# Substitutions in an antibody Fv against a MoaD/ThiS family protein

The target, a MoaD/ThiS family protein from Sphingomonadales: MRICFFGKMGDVIGREVEIEIPASTATVAGLRRLLAEHFPAAAGALGEARLRACIADAMVNDSHSIAGVERVEFFPPLSGG

The starting Fv: VH: QVQLQESGPGLVKPSETLSLTCTVSGFSINNQNWHWVRQAPGKGLEWLGVIDPDEDTLYNTPFTSRLTISVDTSKNQFSLKLSSVTAADTAVYYCARLGRITESHWGQGTLVTVSS VL: EIVLTQSPDFQSVTPKEKVTITCRASQSIESYLHWYQQKPDQSPKLLIKHGSTLLSGIPSRFSGSGSGTDFTLTINSLEAEDAATYYCQQAFDFPYTFGQGTKLEIK

The two are predicted to dock like this:
């Protein structure tokens, strides 16, 4: 799975990473936890609801399935410009 | 299936407010970013701003003091207001869904003329 | 603001010839570049999304390439209906920006 980080989060983790997703990681919430394990310095920011997950240009909730998903993007709030 | 349609007055007097509405059909407005773009006659495309699912907005720098974008989820519509218009605001105005990695959808455009 | 500079501004082209249009970004936009075709009195029509992905229903003579700062739209065998203005657009960061346009005419 390709994961992209926009805004200041990209400075901490990098703009784009490729990570193999275990079958036990079924949701965006699970993905945030997996990413926090891979990038411990970003764990606090990854858990914040204000860091929004998008799949195919649609904003998604943490309960959203990632089965078969090839790309997830994370965005800061617009007001932070 | 996804259709965007601009509506509003085609003629606006200088110093007044330009007001347009985009009606979205075939798609829910709730989880997407919605954009306004304009094109002056014979000129290029100019991005005006965006509204996101939380109703947060970001406007292109020249428009930050004059532009308001809003959404009415009950009507599946989003709107543009541009205050204190001059002849320089004469353009075709497009509402759009501009994908980062998916396809884009555009309204057919509506010409707004600013004239006395 | 990310400035997109297209080249050329205008080109008159014989049918069946290969046409190349370039778009240069003022900073890396990775692959977040889109190509549009616009005919008079029409909305922009997306041809290629995300650098190189051809949209359904667009003829295979159109292709896109590049990443980072340098992008190319290619029409391998120009047809009369390809006479239009072409725009690149970046979706990397707000404000979204467009190139100034490239007008293609048929000789």
């Amino acid at each position: 799975m390709r994961i992209c980080f926009f805004g200041k989060m990209g400075d901490v983790i990098g703009r784009e990473v490729e990570i193999e997703i275990p079958a036990s990681t079924a949701t965006v919430a699970g993905l945030r936890r997996l990413l926090a394990e891979h990038f411990p310095a970003a764990a606090g920011a990854l858990g914040e609801a204000r860091l929004r997950a998008c799949i195919a240009d649609a904003m998604v909730n943490d309960s959203h399935s990632i089965a078969g998903v090839e790309r997830v993007e994370f965005f800061p709030p617009l007001s932070g410009g | 299936q996804v259709q965007l349609q601009e509506s509003g007055p085609g003629l606006v007097k200088p110093s007044e407010t330009l007001s347009l509405t985009c009606t979205v059909s075939g798609f829910s407005i709730n989880n997407q970013n919605w954009h306004w773009v304009r094109q002056a006659p014979g000129k290029g495309l100019e991005w005006l701003g965006v509204i996101d699912p939380d109703e947060d907005t970001l406007y292109n720098t020249p428009f930050t003091s004059r532009l308001t974008i809003s959404v009415d989820t009950s009507k599946n519509q989003f709107s543009l207001k541009l205050s204190s218009v001059t002849a320089a605001d004469t353009a075709v105005y497009y509402c759009a869904r501009l994908g980062r990695i998916t396809e884009s959808h555009w309204g057919q455009g509506t010409l707004v003329t600013v004239s006395s | 603001e990310i400035v997109l500079t297209q080249s050329p501004d205008f080109q008159s082209v014989t049918p069946k010839e290969k046409v190349t249009i370039t778009c240069r970004a003022s900073q890396s936009i990775e692959s977040y570049l889109h190509w549009y075709q616009q005919k008079p009195d029409q909305s922009p029509k997306l041809l290629i999304k995300h650098g190189s992905t051809l949209l359904s229903g667009i003829p295979s003579r159109f292709s896109g390439s590049g990443s980072g700062t340098d992008f190319t739209l290619t029409i391998n065998s120009l047809e009369a209906e390809d006479a239009a203005t072409y725009y690149c657009q970046q979706a990397f960061d707000f404000p979204y920006t467009f190139g100034q346009g490239t007008k293609l005419e048929i000789k």

Structures and binding effects here were all model predictions, and experiments might show something different. Binder residues carry H: for the heavy chain or L: for the light chain, and target residues have no prefix. Numbering runs sequentially along each chain.

## The site

The Fv covered several target strands and their adjoining loops. CDR-H3 gripped Asp57, with backbone hydrogen bonds from H:Arg100, H:Ile101 and H:Thr102, while CDR-H1 lay along Ala58 and Met59. In CDR-H2, H:Asp52, H:Asp54 and H:Asp56 formed salt bridges with Arg52. In the light chain, L:Glu30 paired with Arg15, L:Tyr32 met Phe6, Arg71 and Glu73, and L:Phe94 rested on Leu78.

Each trial made a substitution in the best design so far, called the reference, and was compared with it.

## Trial 1: H:Asn33Phe

H:Asn33Phe, in CDR-H1, ranked better than the starting design and became the reference. The asparagine had made no lasting contact with the target, whereas the phenylalanine lay against Cys54 and Met59. Sulfur-containing side chains are good partners for an aromatic ring, so the gain probably came from covering nonpolar surface that the shorter, polar residue had left unused.

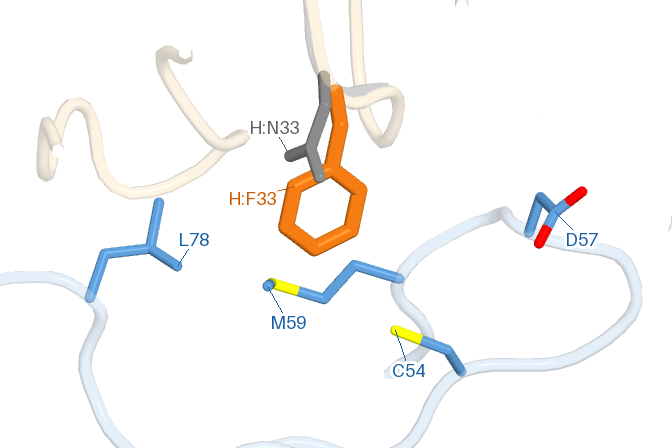
H:Asn33Phe, with the old side chain in gray, the new one in orange, and target residues Cys54, Asp57, Met59 and Leu78 in blue. Throughout, dashed lines are the polar contacts of just the one model drawn; the description keeps to bonds found in a majority of the models.

## Trial 2: H:Arg100Gly

With H:Arg100Gly in CDR-H3, the design ranked far worse and was discarded. In the reference, the arginine had bonded to Asp57 through its backbone, formed a salt bridge with Glu73 and leaned on Phe75. The variant could not be placed reliably on the target, so its contacts were unknown. Losing the side chain and making the loop more flexible may both have contributed.

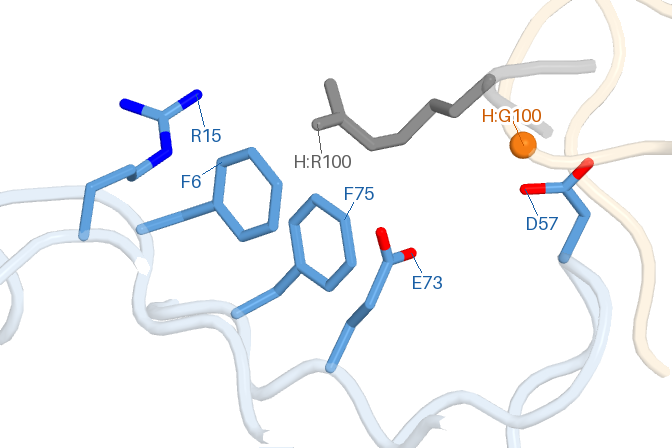
H:Arg100Gly, overlaid on the reference pose, with target residues Phe6, Arg15, Asp57, Glu73 and Phe75.

## Trial 3: L:Tyr32Ile

The CDR-L1 substitution L:Tyr32Ile left the ranking about the same, and tyrosine stayed. Its hydrogen bond to Arg71 gave way to a glancing contact from isoleucine. Elsewhere, the gains included a salt bridge from H:Asp52 to Arg52 and packing of H:Ile101 against Ala56, while the losses included the contact of H:Phe33 with Met59. These shifts may have roughly cancelled.

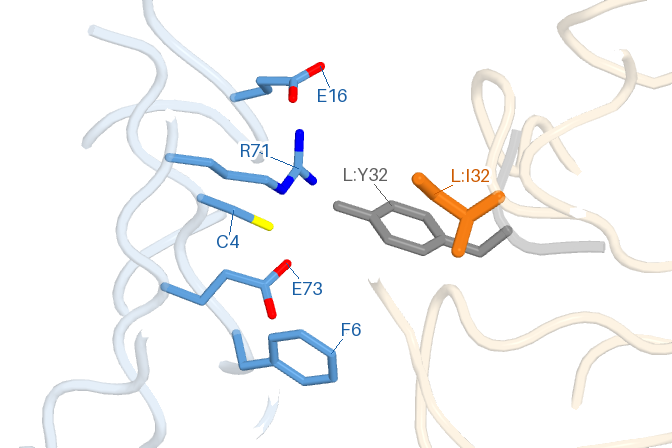
L:Tyr32Ile beside target residues Phe6, Glu16, Arg71 and Glu73.

## Trial 4: H:Leu58Gly

H:Leu58Gly, in CDR-H2, ranked about level with the reference and was not kept. Leucine had only grazed Leu78, and glycine did the same. That a whole side chain could go with so little effect suggested that it contributed little to the interface.

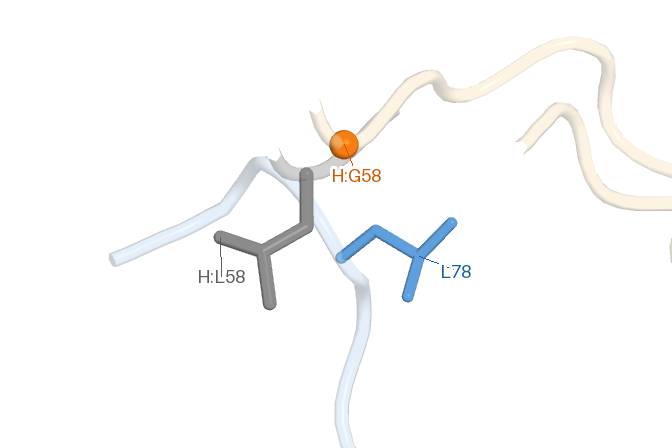
H:Leu58Gly and target residue Leu78.

## Trial 5: H:Arg100Val

The modelled interface deteriorated with H:Arg100Val, so the reference stood. Valine preserved the backbone hydrogen bond to Asp57 and touched Phe6, but it lacked arginine's contacts with Glu73 and Phe75. A short, branched side chain apparently could not replace arginine's reach, even though new contacts appeared elsewhere, including a salt bridge from L:Asp93 to Arg15.

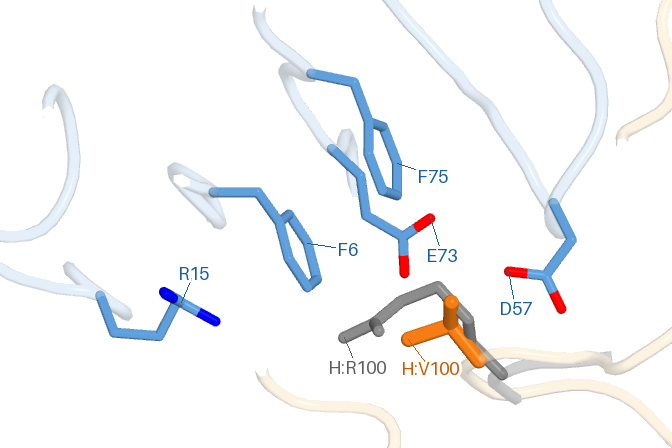
H:Arg100Val among target residues Phe6, Arg15, Asp57, Glu73 and Phe75.

## Trial 6: H:Thr102Ser

H:Thr102Ser, in CDR-H3, ranked worse and was dropped. Serine retained threonine's backbone and side-chain hydrogen bonds to Asp57 but no longer fitted closely against Ala56 and Asp57. The residues differ by only a methyl group, so its packing probably mattered in its own right.

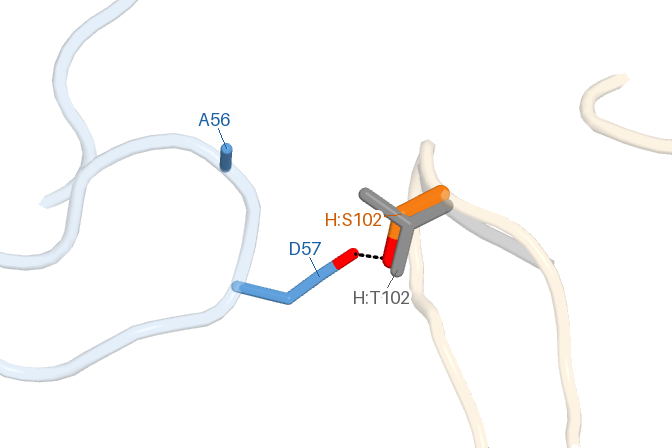
H:Thr102Ser with target residues Ala56 and Asp57.

## Trial 7: H:Asp54Tyr

The modelled interface improved with H:Asp54Tyr in CDR-H2, which joined H:Asn33Phe in the reference. Aspartate had formed a salt bridge with Arg52, and tyrosine instead lay against both Arg52 and Met59. Meanwhile H:Asp56 switched its salt bridge from Arg50 to Arg52. An aromatic ring can cover both arginine and methionine, so the design plausibly gained packing while a neighbour supplied the countercharge.

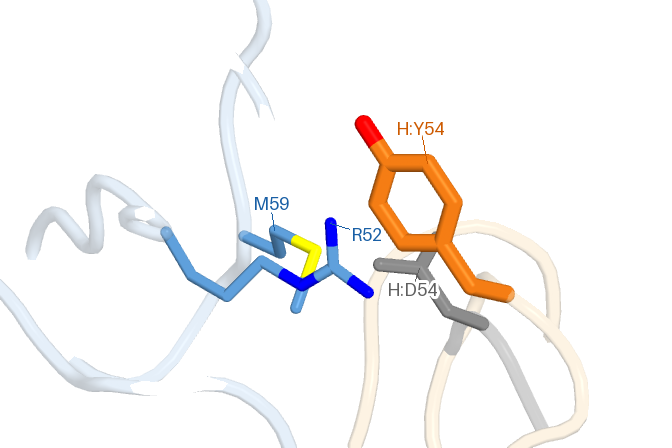
H:Asp54Tyr with target residues Arg52 and Met59.

## Trial 8: H:Asn31Ile

H:Asn31Ile, in CDR-H1, ranked worse than the new reference and was set aside. Either residue made the same backbone-to-backbone hydrogen bond with Met59, so the local contacts did not explain the result. Isoleucine may have been unfavourable because it added nonpolar surface without finding anything on the target to cover.

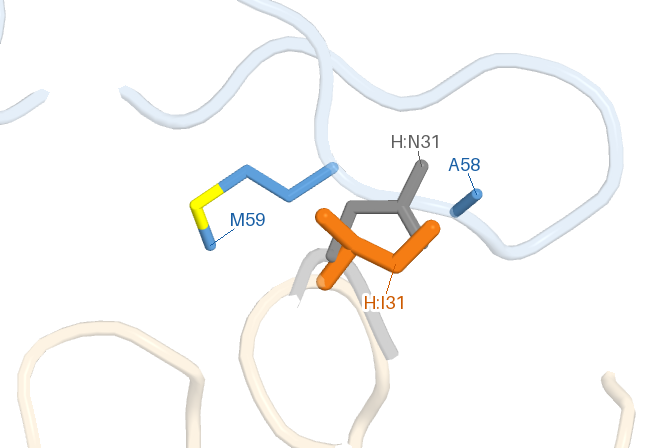
H:Asn31Ile beside target residues Ala58 and Met59.

## Trial 9: H:Val50Leu

The design carrying H:Val50Leu in CDR-H2 ranked worse, and valine remained. The longer side chain still only brushed Leu78. Elsewhere, H:Phe33 lost its contact with Met59 and H:Asp56 gained a salt bridge with Arg50. The extra bulk may have disturbed nearby packing without adding any of its own.

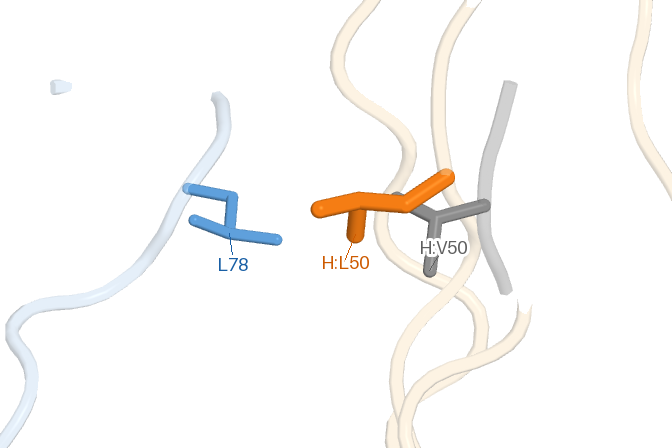
H:Val50Leu and target residue Leu78.

## Trial 10: H:Arg97Ser

H:Arg97Ser, at the base of CDR-H3, made the modelled interface deteriorate and was not carried forward. Arginine had been in marginal contact with Asp57, and serine had no persistent target partner. So small a contact hardly explained the outcome, but arginine may have supported the loop's shape or supplied useful positive charge near the aspartate.

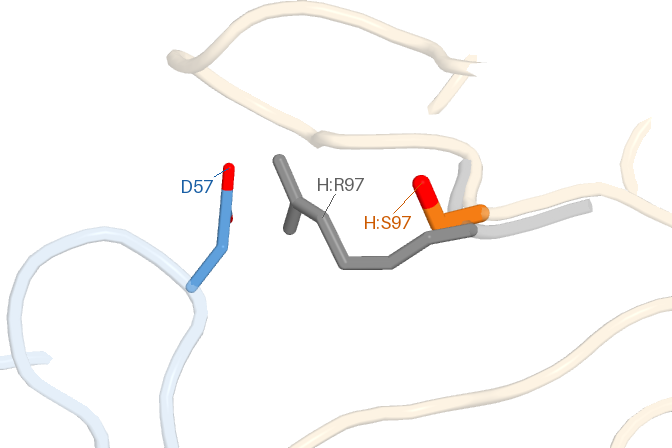
H:Arg97Ser and target residue Asp57.

## Trial 11: H:Thr102Lys

H:Thr102Lys ranked worse, leaving the reference unchanged. Lysine kept the contact with Ala56 and the backbone bond to Asp57, but lost threonine's side-chain hydrogen bond and packing with that aspartate. The salt bridge from L:Glu30 to Arg15 also disappeared. Despite its charge, lysine formed no salt bridge with Asp57. Together with the serine result, this suggested that the position needed threonine's compact combination of hydroxyl and methyl groups.

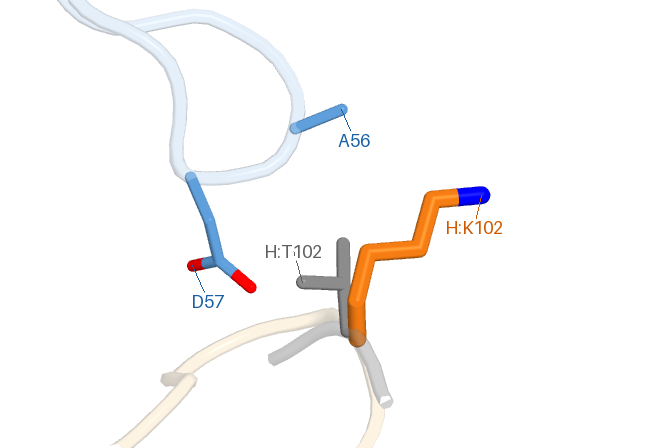
H:Thr102Lys with target residues Ala56 and Asp57.

## Trial 12: H:Asn31Asp

The ranking was essentially unchanged by H:Asn31Asp, and asparagine was retained. The main-chain hydrogen bond with Met59 persisted. Since aspartate was tolerated where isoleucine had not been, a small polar side chain seemed to suit this position, whether charged or neutral.

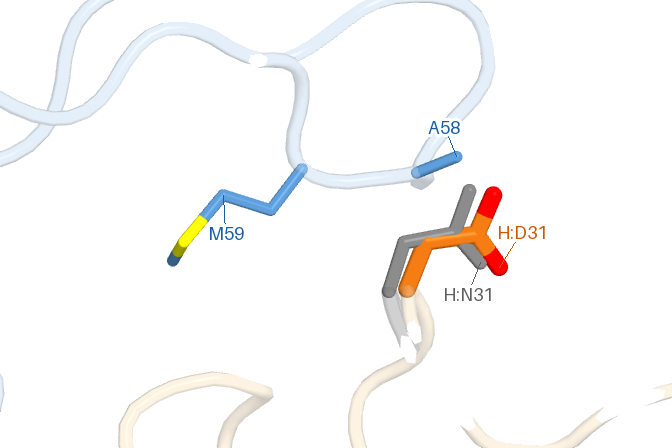
H:Asn31Asp beside target residues Ala58 and Met59.

## Trial 13: H:Arg100His

With H:Arg100His the design ranked worse, and arginine stayed. Histidine maintained the backbone bond to Asp57 and both touched and hydrogen-bonded to Glu73, but the contact with Phe75 was gone. H:Ile101 gained packing, while H:Thr102 lost its close fit against Asp57 and L:Glu30 its salt bridge with Arg15. Engaging Glu73 was apparently not enough to offset these losses.

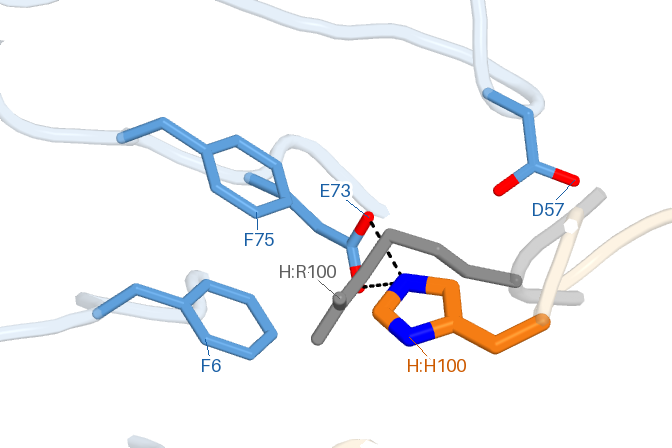
H:Arg100His among target residues Phe6, Asp57, Glu73 and Phe75.

## Trial 14: H:Ile101Lys

The modelled interface deteriorated sharply with H:Ile101Lys in CDR-H3, and the variant was discarded. Like isoleucine, lysine bonded to Asp57 through its backbone and lay against Arg71. It also placed a positive charge next to that arginine, making repulsion the likely cause. An uncharged side chain could rest there without that cost.

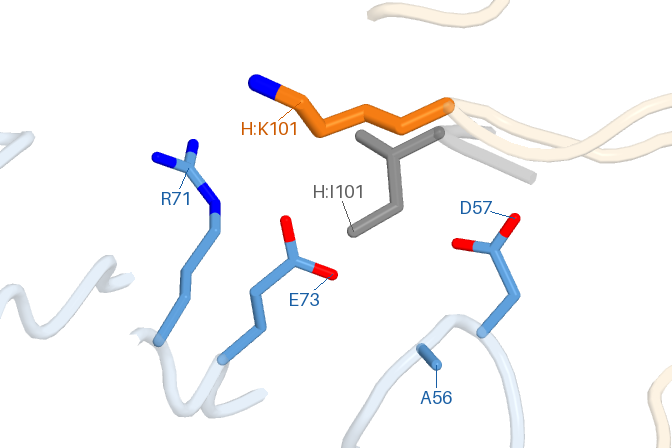
H:Ile101Lys with target residues Ala56, Asp57, Arg71 and Glu73.

## Trial 15: L:Phe94Tyr

L:Phe94Tyr, in CDR-L3, ranked better and was added to the reference. Tyrosine rested on Leu78 as phenylalanine had, and no new hydrogen bond to the target appeared. The contacts therefore left the gain unexplained, although a hydroxyl might suit a ring edge exposed to water.

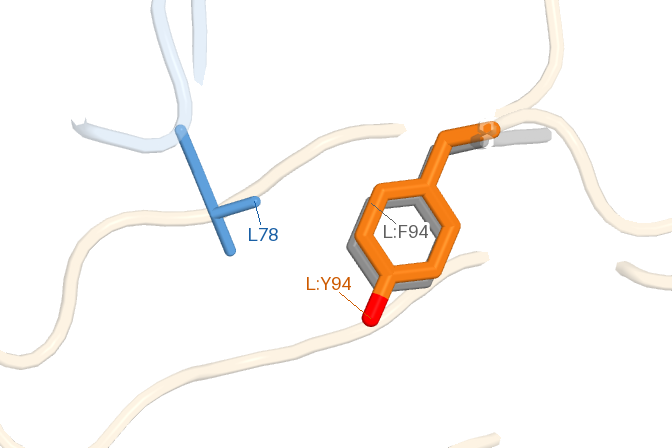
L:Phe94Tyr and target residue Leu78.

## Trial 16: H:Arg100Tyr

Against this reference, H:Arg100Tyr ranked far worse and was rejected. The backbone bond to Asp57 survived, but the packing against Phe75 did not. The effects spread to the light chain, where L:Tyr32 lost its hydrogen bonds to Arg71 and Glu73, and L:Glu30 its salt bridge with Arg15. A broad, rigid ring probably fitted poorly in the space that the flexible arginine had occupied.

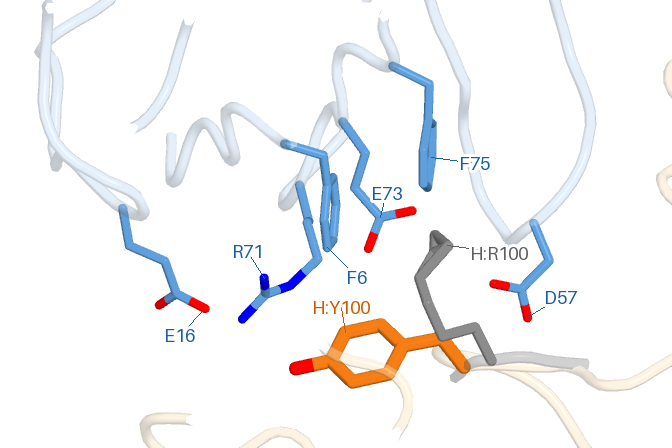
H:Arg100Tyr among target residues Phe6, Asp57, Arg71, Glu73 and Phe75.

## Trial 17: H:Gly99Asn

H:Gly99Asn, in CDR-H3, ranked worse, so glycine was kept. Asparagine pressed against Asp57, which glycine had scarcely reached, yet the added contact brought no benefit. A side chain here may have crowded the aspartate or strained a loop conformation that glycine adopted easily.

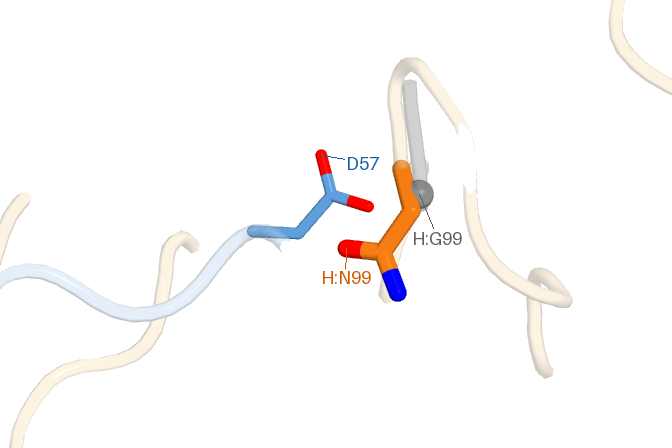
H:Gly99Asn and target residue Asp57.

## Trial 18: L:Tyr32Phe

The modelled interface deteriorated with L:Tyr32Phe, and the reference held. Tyrosine had lain against Phe6 and hydrogen-bonded to Arg71 and Glu73, whereas phenylalanine only skimmed the charged pair. H:Arg100 now touched Phe6 and sat near the like charge of Arg71.

Isoleucine also lacked a hydroxyl and had been tolerated, but in an earlier reference where tyrosine bonded only to Arg71. The cost of replacing tyrosine thus seemed to depend on the surrounding contacts and how they rearranged.

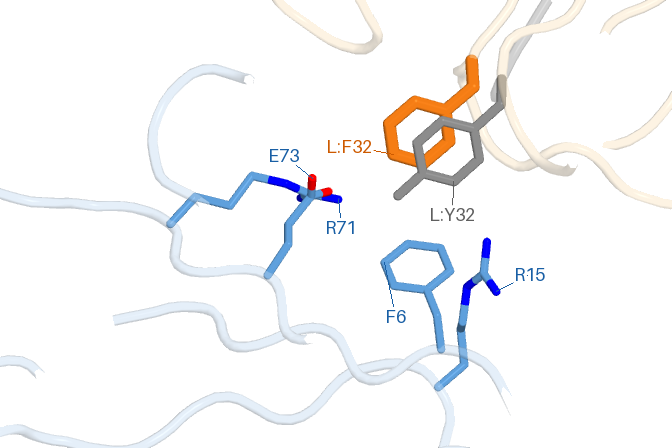
L:Tyr32Phe beside target residues Phe6, Arg15, Arg71 and Glu73.

## The final design: H:Asn33Phe/H:Asp54Tyr/L:Phe94Tyr

The best design carried H:Asn33Phe/H:Asp54Tyr/L:Phe94Tyr. It ranked far better than the start, and its interface was predicted with confidence.

Its sequence: VH: QVQLQESGPGLVKPSETLSLTCTVSGFSINNQFWHWVRQAPGKGLEWLGVIDPYEDTLYNTPFTSRLTISVDTSKNQFSLKLSSVTAADTAVYYCARLGRITESHWGQGTLVTVSS VL: EIVLTQSPDFQSVTPKEKVTITCRASQSIESYLHWYQQKPDQSPKLLIKHGSTLLSGIPSRFSGSGSGTDFTLTINSLEAEDAATYYCQQAFDYPYTFGQGTKLEIK

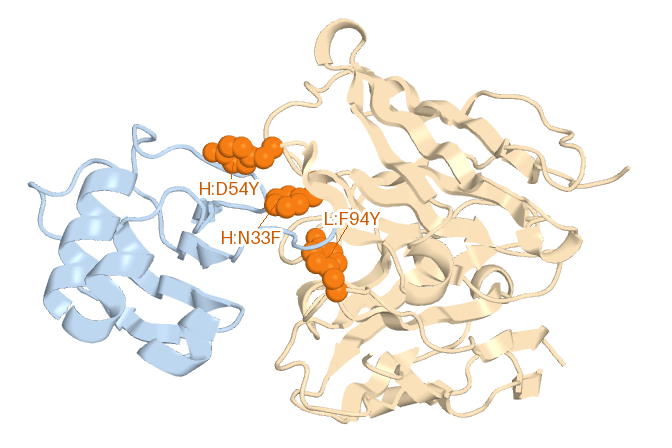
The whole final complex, with the target in pale blue, the binder in pale orange and the side chains that differ from the start as orange spheres.

## What the target wanted from a binder

The predictions favoured a CDR-H3 that held Asp57 through its backbone, with well-fitted side chains around that anchor. Arginine was preferred at H:100, where no replacement reproduced its contact with Phe75. Nonpolar isoleucine suited H:101 beside Arg71, and threonine at H:102 supplied both hydrogen bonding and packing. H:Arg97 and H:Gly99 were also worth keeping despite their slight contact with the target.

Around this core, the predictions favoured aromatic rings: phenylalanine at H:33 against Cys54 and Met59, tyrosine at H:54 against Arg52 and Met59, and tyrosine at L:94 on Leu78. Acidic H:Asp56 and L:Glu30 paired with Arg52 and Arg15, though neither was tested by substitution. Tyrosine at L:32 and a small polar residue at H:31 remained sound choices, while H:58 tolerated losing its side chain.

The changes to avoid, by these predictions, were above all replacing H:Arg100, particularly with glycine or tyrosine, and putting a positive charge against Arg71. Extra bulk at H:50 or H:99, isoleucine at H:31, and even the removal of a methyl group from H:Thr102 or a hydroxyl from L:Tyr32 also ranked worse.